Biochemist: The target is a bacterial 3-hydroxyacyl-CoA dehydrogenase C-terminal domain-containing protein: MFGVADFQDIDRAAKGALRHPMGPFELMDLVGVDVAYLVRMAEYEQTGDEASKPHPVLAAKYATGDYGRKTGKGWYDYSE

The starting nanobody, numbered sequentially rather than by an antibody scheme, is: EVQLVESGGGLVQAGGSLRLSCVASGITISNNIMAWYRQPPGNERDWVATIYKKYASYADSVKGRFTVSRDNAKNTLYLQMNSLEPEDTATYYCWDLTRNIWGQGTLVTVSS

Modelled complex:
Amino acid sequence: MFGVADFQDIDRAAKGALRHPMGPFELMDLVGVDVAYLVRMAEYEQTGDEASKPHPVLAAKYATGDYGRKTGKGWYDYSE
Amino acid sequence: EVQLVESGGGLVQAGGSLRLSCVASGITISNNIMAWYRQPPGNERDWVATIYKKYASYADSVKGRFTVSRDNAKNTLYLQMNSLEPEDTATYYCWDLTRNIWGQGTLVTVSS
């Protein structure tokens, strides 16, 4: 469902249509992909609700270790 | 007044261990996203670890050697550092990401 171009398109659309200065994936890279994942895991443990589990795309990204600006790479590449 | 105060730094030989503490006052950190960063001499701050409640993530360079934890009764964040290497030499900072508050840092020097 989500490919490399899909998250870039989502960010572009959010900035253009919603006049946000930053798309949701750019924001996740600023805050931390790991933060997004850990918050979802904590909610799942607390509620037991399977719908609270991190989305499979997020879980896959978390497994890569690429957590955003703080690691030099997240959804986007910040190595410069 | 809101403060984060790190302690526990010092001089340690390679292969040694240290435990850093970050005591919060003026705020309760139990439900906050907390992090450790470090700044090696002459370099920028590098991310070390993040913790939210009992869930934690680590930079690759420290994974398996460092453990972040918290004691909510003491309003304190910890970083247990094992198998220290000279490359771990840095000033270590705690950061309350939720409130965007930094501590003043504690120096760790790892000698070979």

Structural biologist: All structures and outcomes here are computed, and none is measured experimentally.

Biochemist: With that nanobody as the baseline, what does A56S+S57P do?

Structural biologist: It comes out far behind in the prediction, with no reliable binding pose. In the binder's CDR2, Ser57 hydrogen-bonds to the target's Asp34 and rests against its Tyr62, while Ala56 only grazes the surface. Proline has no hydroxyl and constrains the backbone, which may explain the loss.

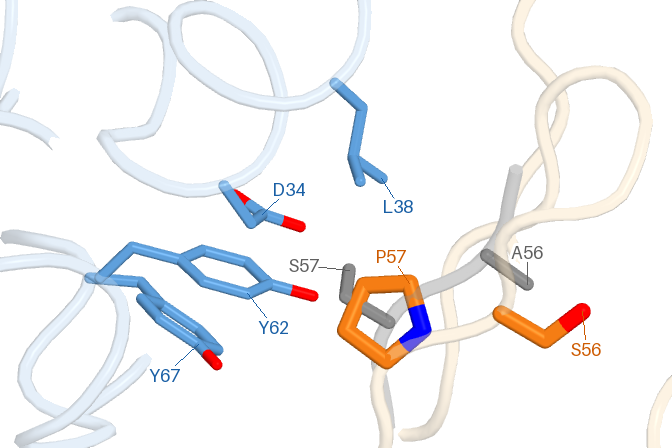
A56S+S57P near target Asp34, Leu38 and Tyr62, with old side chains gray, new ones orange and target residues blue. Dashes in these pictures mark polar contacts in a single prediction; a bond that most other predictions lack is treated as absent in the text.

Biochemist: And I33R+Y52S?

Structural biologist: The calculation strongly disfavors it and cannot place it confidently. The binder's Ile33, in CDR1, lies against target Val35, and its Tyr52, in CDR2, covers target Leu38, Val39 and Ala42. Charged arginine and small, polar serine both seem ill suited to this hydrophobic helix face.

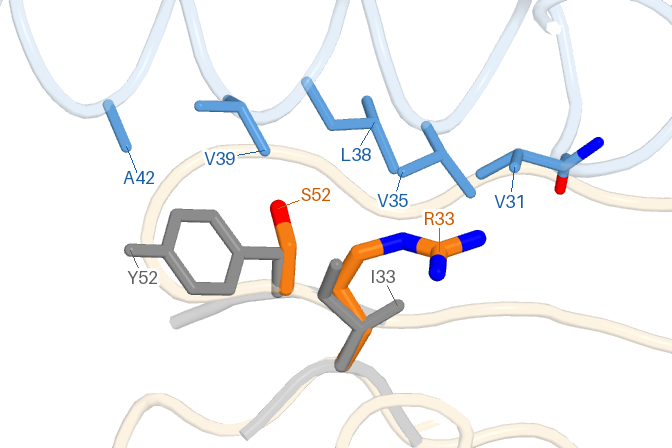
I33R+Y52S on the baseline pose, near target Val35, Leu38, Val39 and Ala42.

Biochemist: What about Y52P+Y55T?

Structural biologist: That is computed to be very unfavorable, and the pose is uncertain. The binder's Tyr55, also in CDR2, spans target Leu38, Met41, Ala42 and Glu45, hydrogen-bonding to the glutamate. Threonine may be too short to cover that patch, and proline may distort the loop.

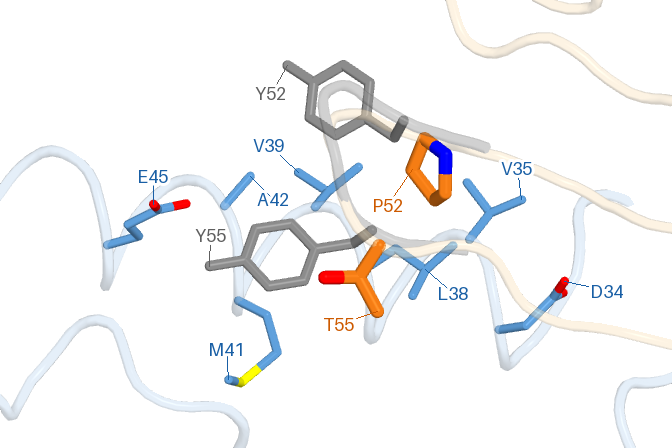
Y52P+Y55T on the baseline pose, near target Leu38, Val39, Met41, Ala42 and Glu45.

Biochemist: How does T50I+A56V fare?

Structural biologist: It falls far behind in the prediction, without a dependable structure. The binder's Thr50, in CDR2, hydrogen-bonds to target Asp34 and Lys70. Isoleucine cannot do that and would put hydrocarbon beside those charges, though valine could contribute too.

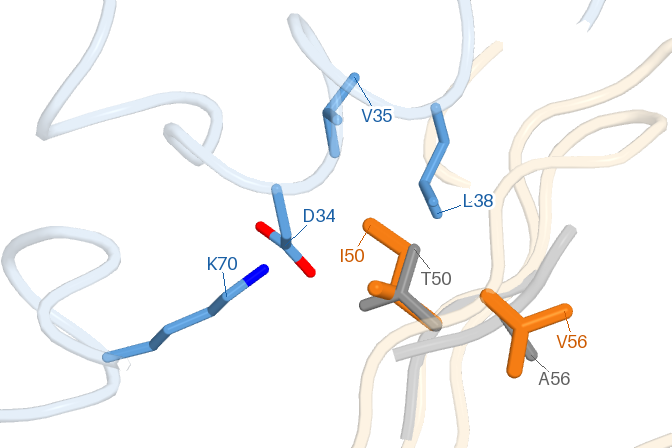
T50I+A56V on the baseline pose, near target Asp34, Leu38 and Lys70.

Biochemist: And Y52V+Y55L?

Structural biologist: This mutant comes out ahead in the prediction and becomes the baseline. The binder's Val52 keeps target Leu38 and Val39 but gives up Ala42. Its Leu55 covers the same residues as the tyrosine, minus the hydrogen bond. Binder Lys53 also loses a hydrogen bond to target Gln46, and binder Lys54 a salt bridge to target Glu45. Compact aliphatic side chains may fit the helix well enough to outweigh those losses, but neither mutation can be credited alone.

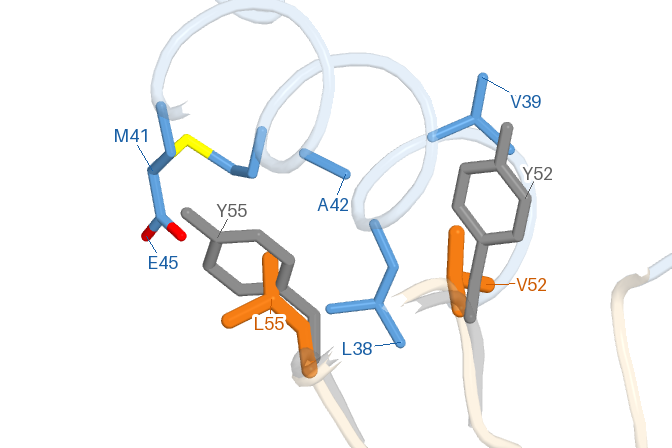
Y52V+Y55L near target Leu38, Val39, Met41, Ala42 and Glu45.

Biochemist: From there, what does T50Q+A56T give?

Structural biologist: It is heavily disfavored by the calculation, with no trustworthy pose. In this baseline, the binder's Thr50 only brushes target Asp34, Val35 and Lys70, and its Ala56 skims target Leu38 and Tyr62. Such light contacts don't explain the result, though glutamine might lack room.

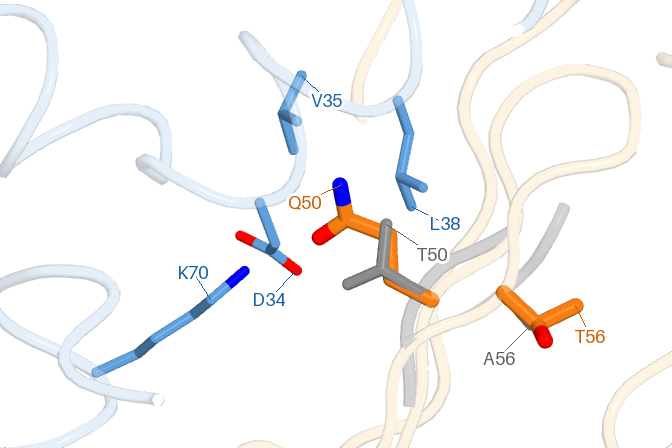
T50Q+A56T on the baseline pose, near target Asp34, Val35, Leu38 and Lys70.

Biochemist: What happens with S57T+L97F?

Structural biologist: The prediction puts it far behind and leaves its placement unresolved. Threonine retains the hydroxyl that binder Ser57 offers target Asp34, but its methyl group might crowd the site. Alternatively, phenylalanine may be too bulky to replace binder Leu97, a CDR3 residue just reaching target Val31 and Val35.

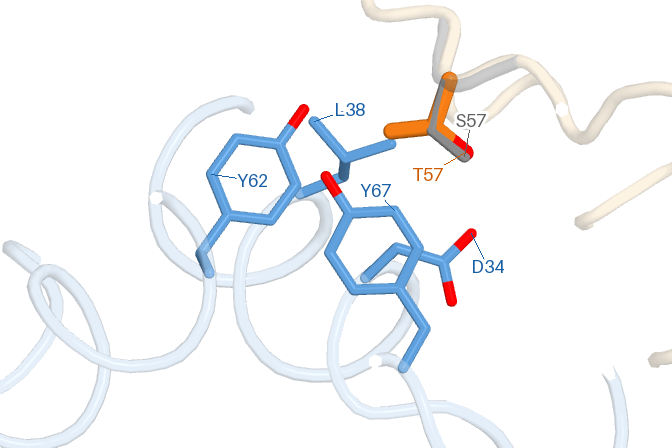
S57T on the baseline pose, near target Asp34, Leu38 and Tyr62.

Biochemist: And I33W+V52F?

Structural biologist: The pair is computed to be highly unfavorable, and no convincing complex emerges. Rings replace the branched binder side chains that meet target Val35, Leu38 and Val39. Both are hydrophobic, so shape is the likelier problem.

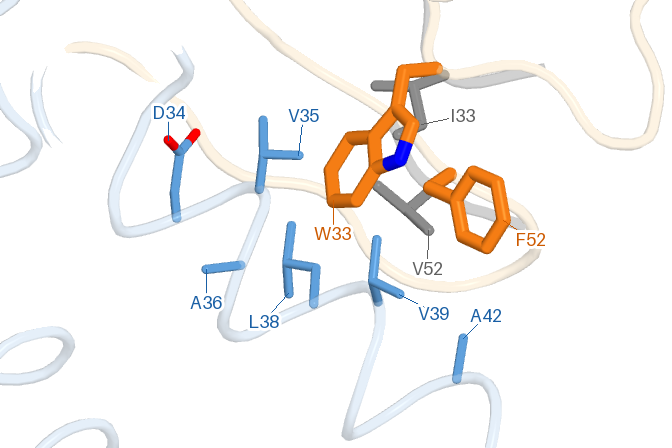
I33W+V52F on the baseline pose, near target Val35, Leu38 and Val39.

Biochemist: How about V52Y+S57V?

Structural biologist: It comes out far behind in the prediction, its pose in doubt. Tyrosine at binder position 52 was accommodated in the starting design, so I suspect Val57 more, since it has no hydroxyl for target Asp34.

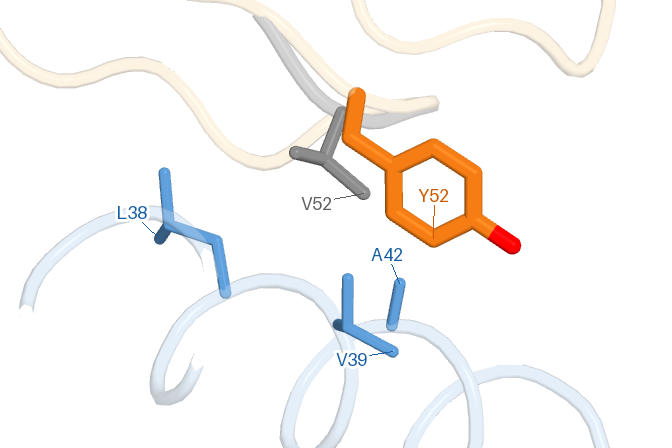
V52Y on the baseline pose, near target Leu38, Val39 and Ala42.

Biochemist: What does T50Y+L97M do?

Structural biologist: The calculation disfavors it sharply and finds no credible arrangement. Both original binder residues touch the target only lightly. A large ring might not fit beside target Asp34 and Lys70, but methionine's part is unknown.

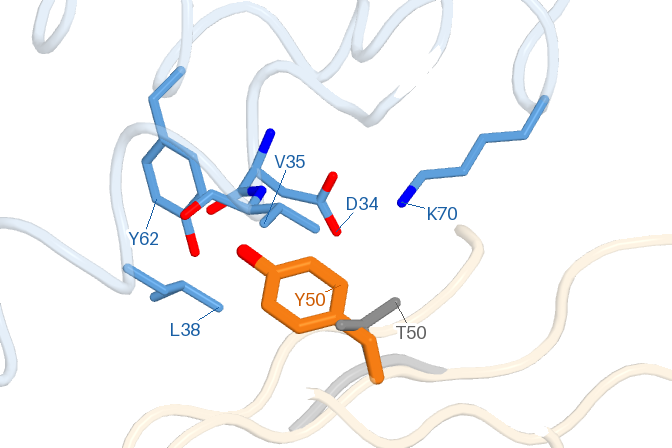
T50Y on the baseline pose, near target Asp34, Val35 and Lys70.

Biochemist: And K53R+A56L?

Structural biologist: That lands far behind in the prediction, with no dependable pose. The binder's Lys53, in CDR2, leans on target Ala42. Arginine keeps its charge, so the bigger jump from alanine to leucine, beside target Leu38, may matter more.

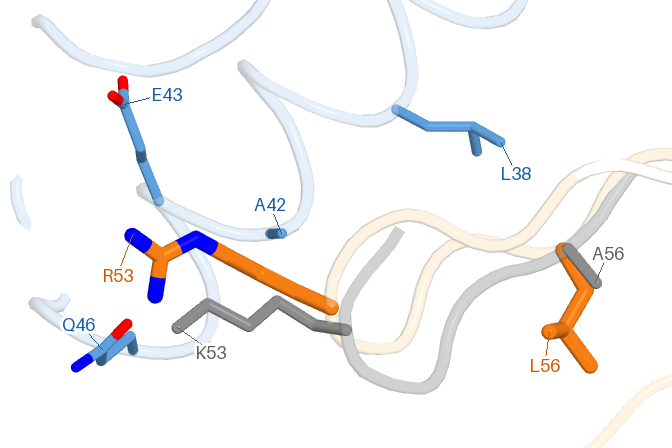
K53R+A56L on the baseline pose, near target Leu38, Ala42 and Gln46.

Biochemist: What about S57P+L97W?

Structural biologist: It is computed to be very unfavorable and cannot be positioned reliably. Proline again removes the binder hydroxyl that bonds to target Asp34, while tryptophan adds bulk near target Val31. Either could be responsible.

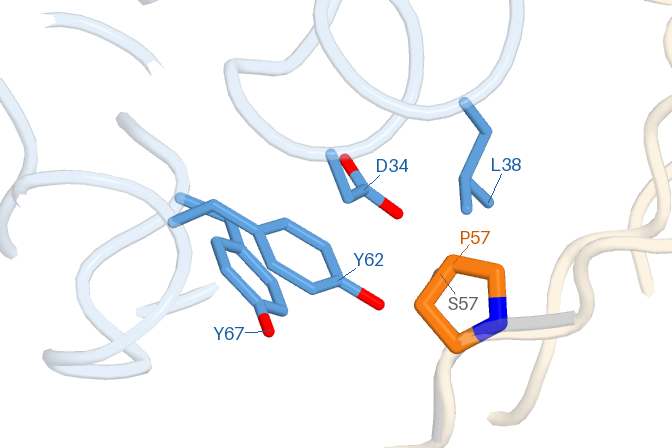
S57P on the baseline pose, near target Asp34, Leu38 and Tyr62.

Biochemist: How does K53Q+L97Q fare?

Structural biologist: It is favored by the calculation and becomes the baseline. The binder's Gln53 rests on target Ala42, as lysine did. Its Gln97 turns leucine's glancing contact into a hydrogen bond with the backbone of target Val31. An amide suits such a polar partner, so that bond plausibly helps, although the mutations are not separated.

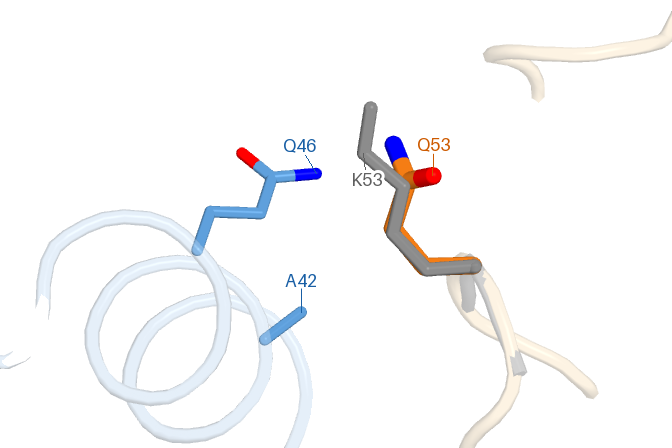
K53Q near target Ala42 and Gln46.

Biochemist: And V52Y+L55Y on that background?

Structural biologist: Restoring both tyrosines comes out far behind in the prediction. They don't regain their original places: binder Tyr52 trades target Leu38 for Val31 while keeping Val39, and binder Tyr55 meets target Val35 and Leu38, abandoning Met41, Ala42 and Glu45. The shift suggests that the smaller pair seats this loop better.

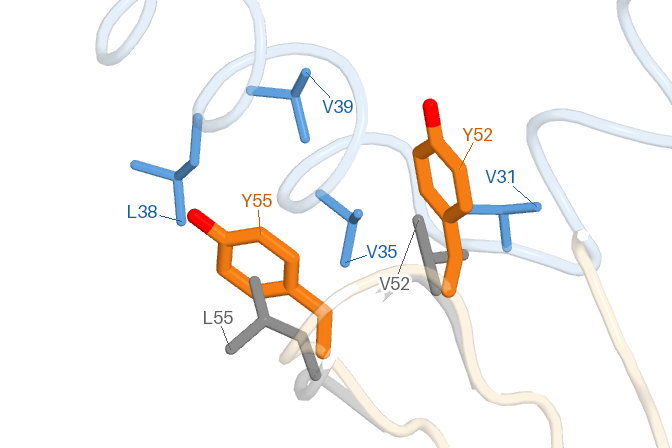
V52Y+L55Y near target Val31, Val35, Leu38 and Val39, with the previous binder overlaid on the new pose.

Biochemist: What does V52F+L55K give?

Structural biologist: The calculation strongly disfavors it, despite new contacts. Binder Phe52 adds target Ala42, binder Lys55 forms a salt bridge with target Glu45, and binder Gln53 gains a hydrogen bond to target Gln46. But lysine loses leucine's packing against target Met41 and Ala42, which may be worth more than those exposed polar bonds.

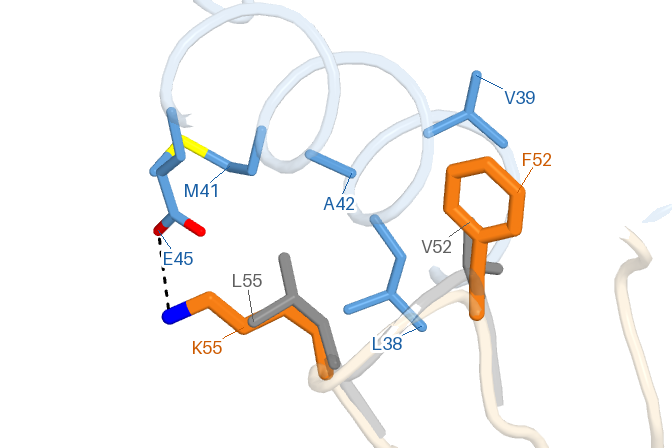
V52F+L55K near target Leu38, Val39, Met41, Ala42 and Glu45.

Biochemist: And Q53L+S57R?

Structural biologist: It is computed to be highly unfavorable, with no well-defined pose. Leucine could plausibly replace binder Gln53 against target Ala42. Arginine complements target Asp34 in charge, but may be much too long for the space that binder Ser57 occupies.

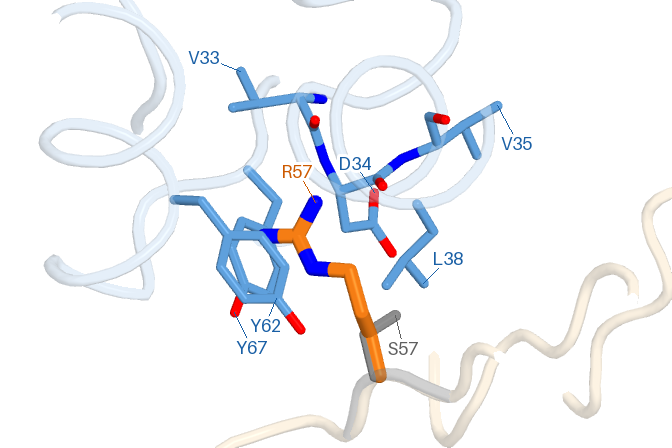
S57R on the baseline pose, near target Asp34, Leu38 and Tyr62.

Biochemist: What about Q53S+A56T?

Structural biologist: It comes out about level in the prediction, so the baseline stays. Binder Ser53 only grazes target Ala42, and binder Thr56 skims target Leu38 and Tyr62 as alanine did. Binder Thr50 loses the hydrogen bond it makes to target Lys70 in this baseline. Since Thr56 is tolerated here, glutamine looks the likelier cause of the T50Q+A56T result.

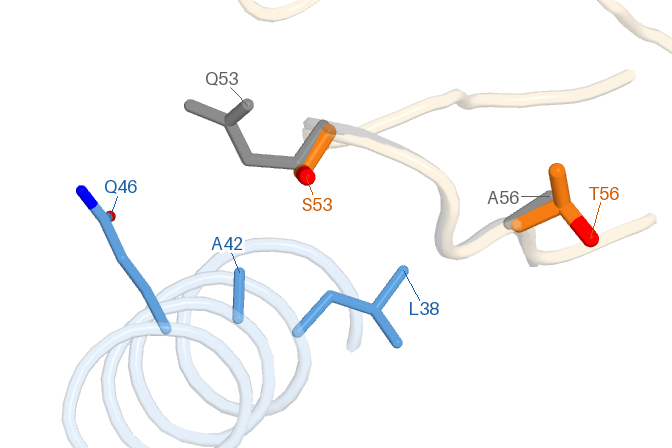
Q53S+A56T near target Leu38, Ala42 and Gln46.

Biochemist: Which design is best overall?

Structural biologist: The one carrying Y52V+K53Q+Y55L+L97Q, which comes out far ahead of the start in the prediction, with a confidently modelled interface: EVQLVESGGGLVQAGGSLRLSCVASGITISNNIMAWYRQPPGNERDWVATIVQKLASYADSVKGRFTVSRDNAKNTLYLQMNSLEPEDTATYYCWDQTRNIWGQGTLVTVSS

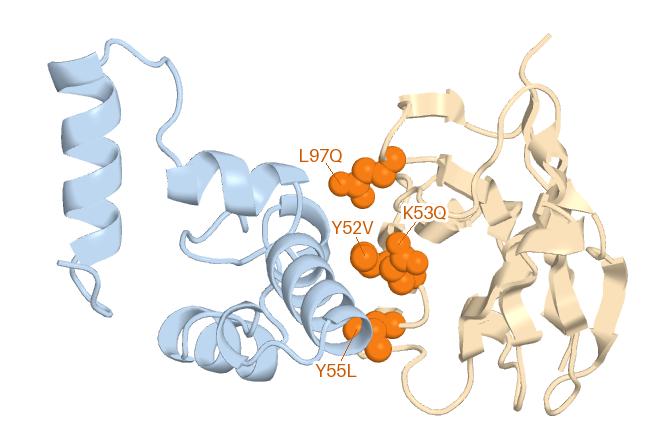
The final complex, with the target pale blue, the binder pale orange and the Y52V+K53Q+Y55L+L97Q side chains as orange spheres.

Biochemist: So what does this target want from a binder?

Structural biologist: The predictions favor aliphatic side chains along its hydrophobic helix: binder Ile33 on target Val35, binder Val52 on target Leu38 and Val39, and binder Leu55 across target Leu38, Met41, Ala42 and Glu45. Framework Trp47 adds a broad ring against target Tyr67, Lys70 and Thr71, though it is never varied.

Around that core, they favor neutral polar binder residues: Ser57 bonding to target Asp34, Thr50 to target Lys70, and Gln97 to the backbone of target Val31. Binder positions 53 and 56 appear to tolerate modest changes.

Because the mutations come in pairs, the cautions are inferences. The predictions argue against replacing binder Ser57, enlarging Thr50, introducing proline into CDR2, putting aromatic rings at positions 33, 52, 55 or 97, or trading hydrophobic coverage of the helix for a salt bridge.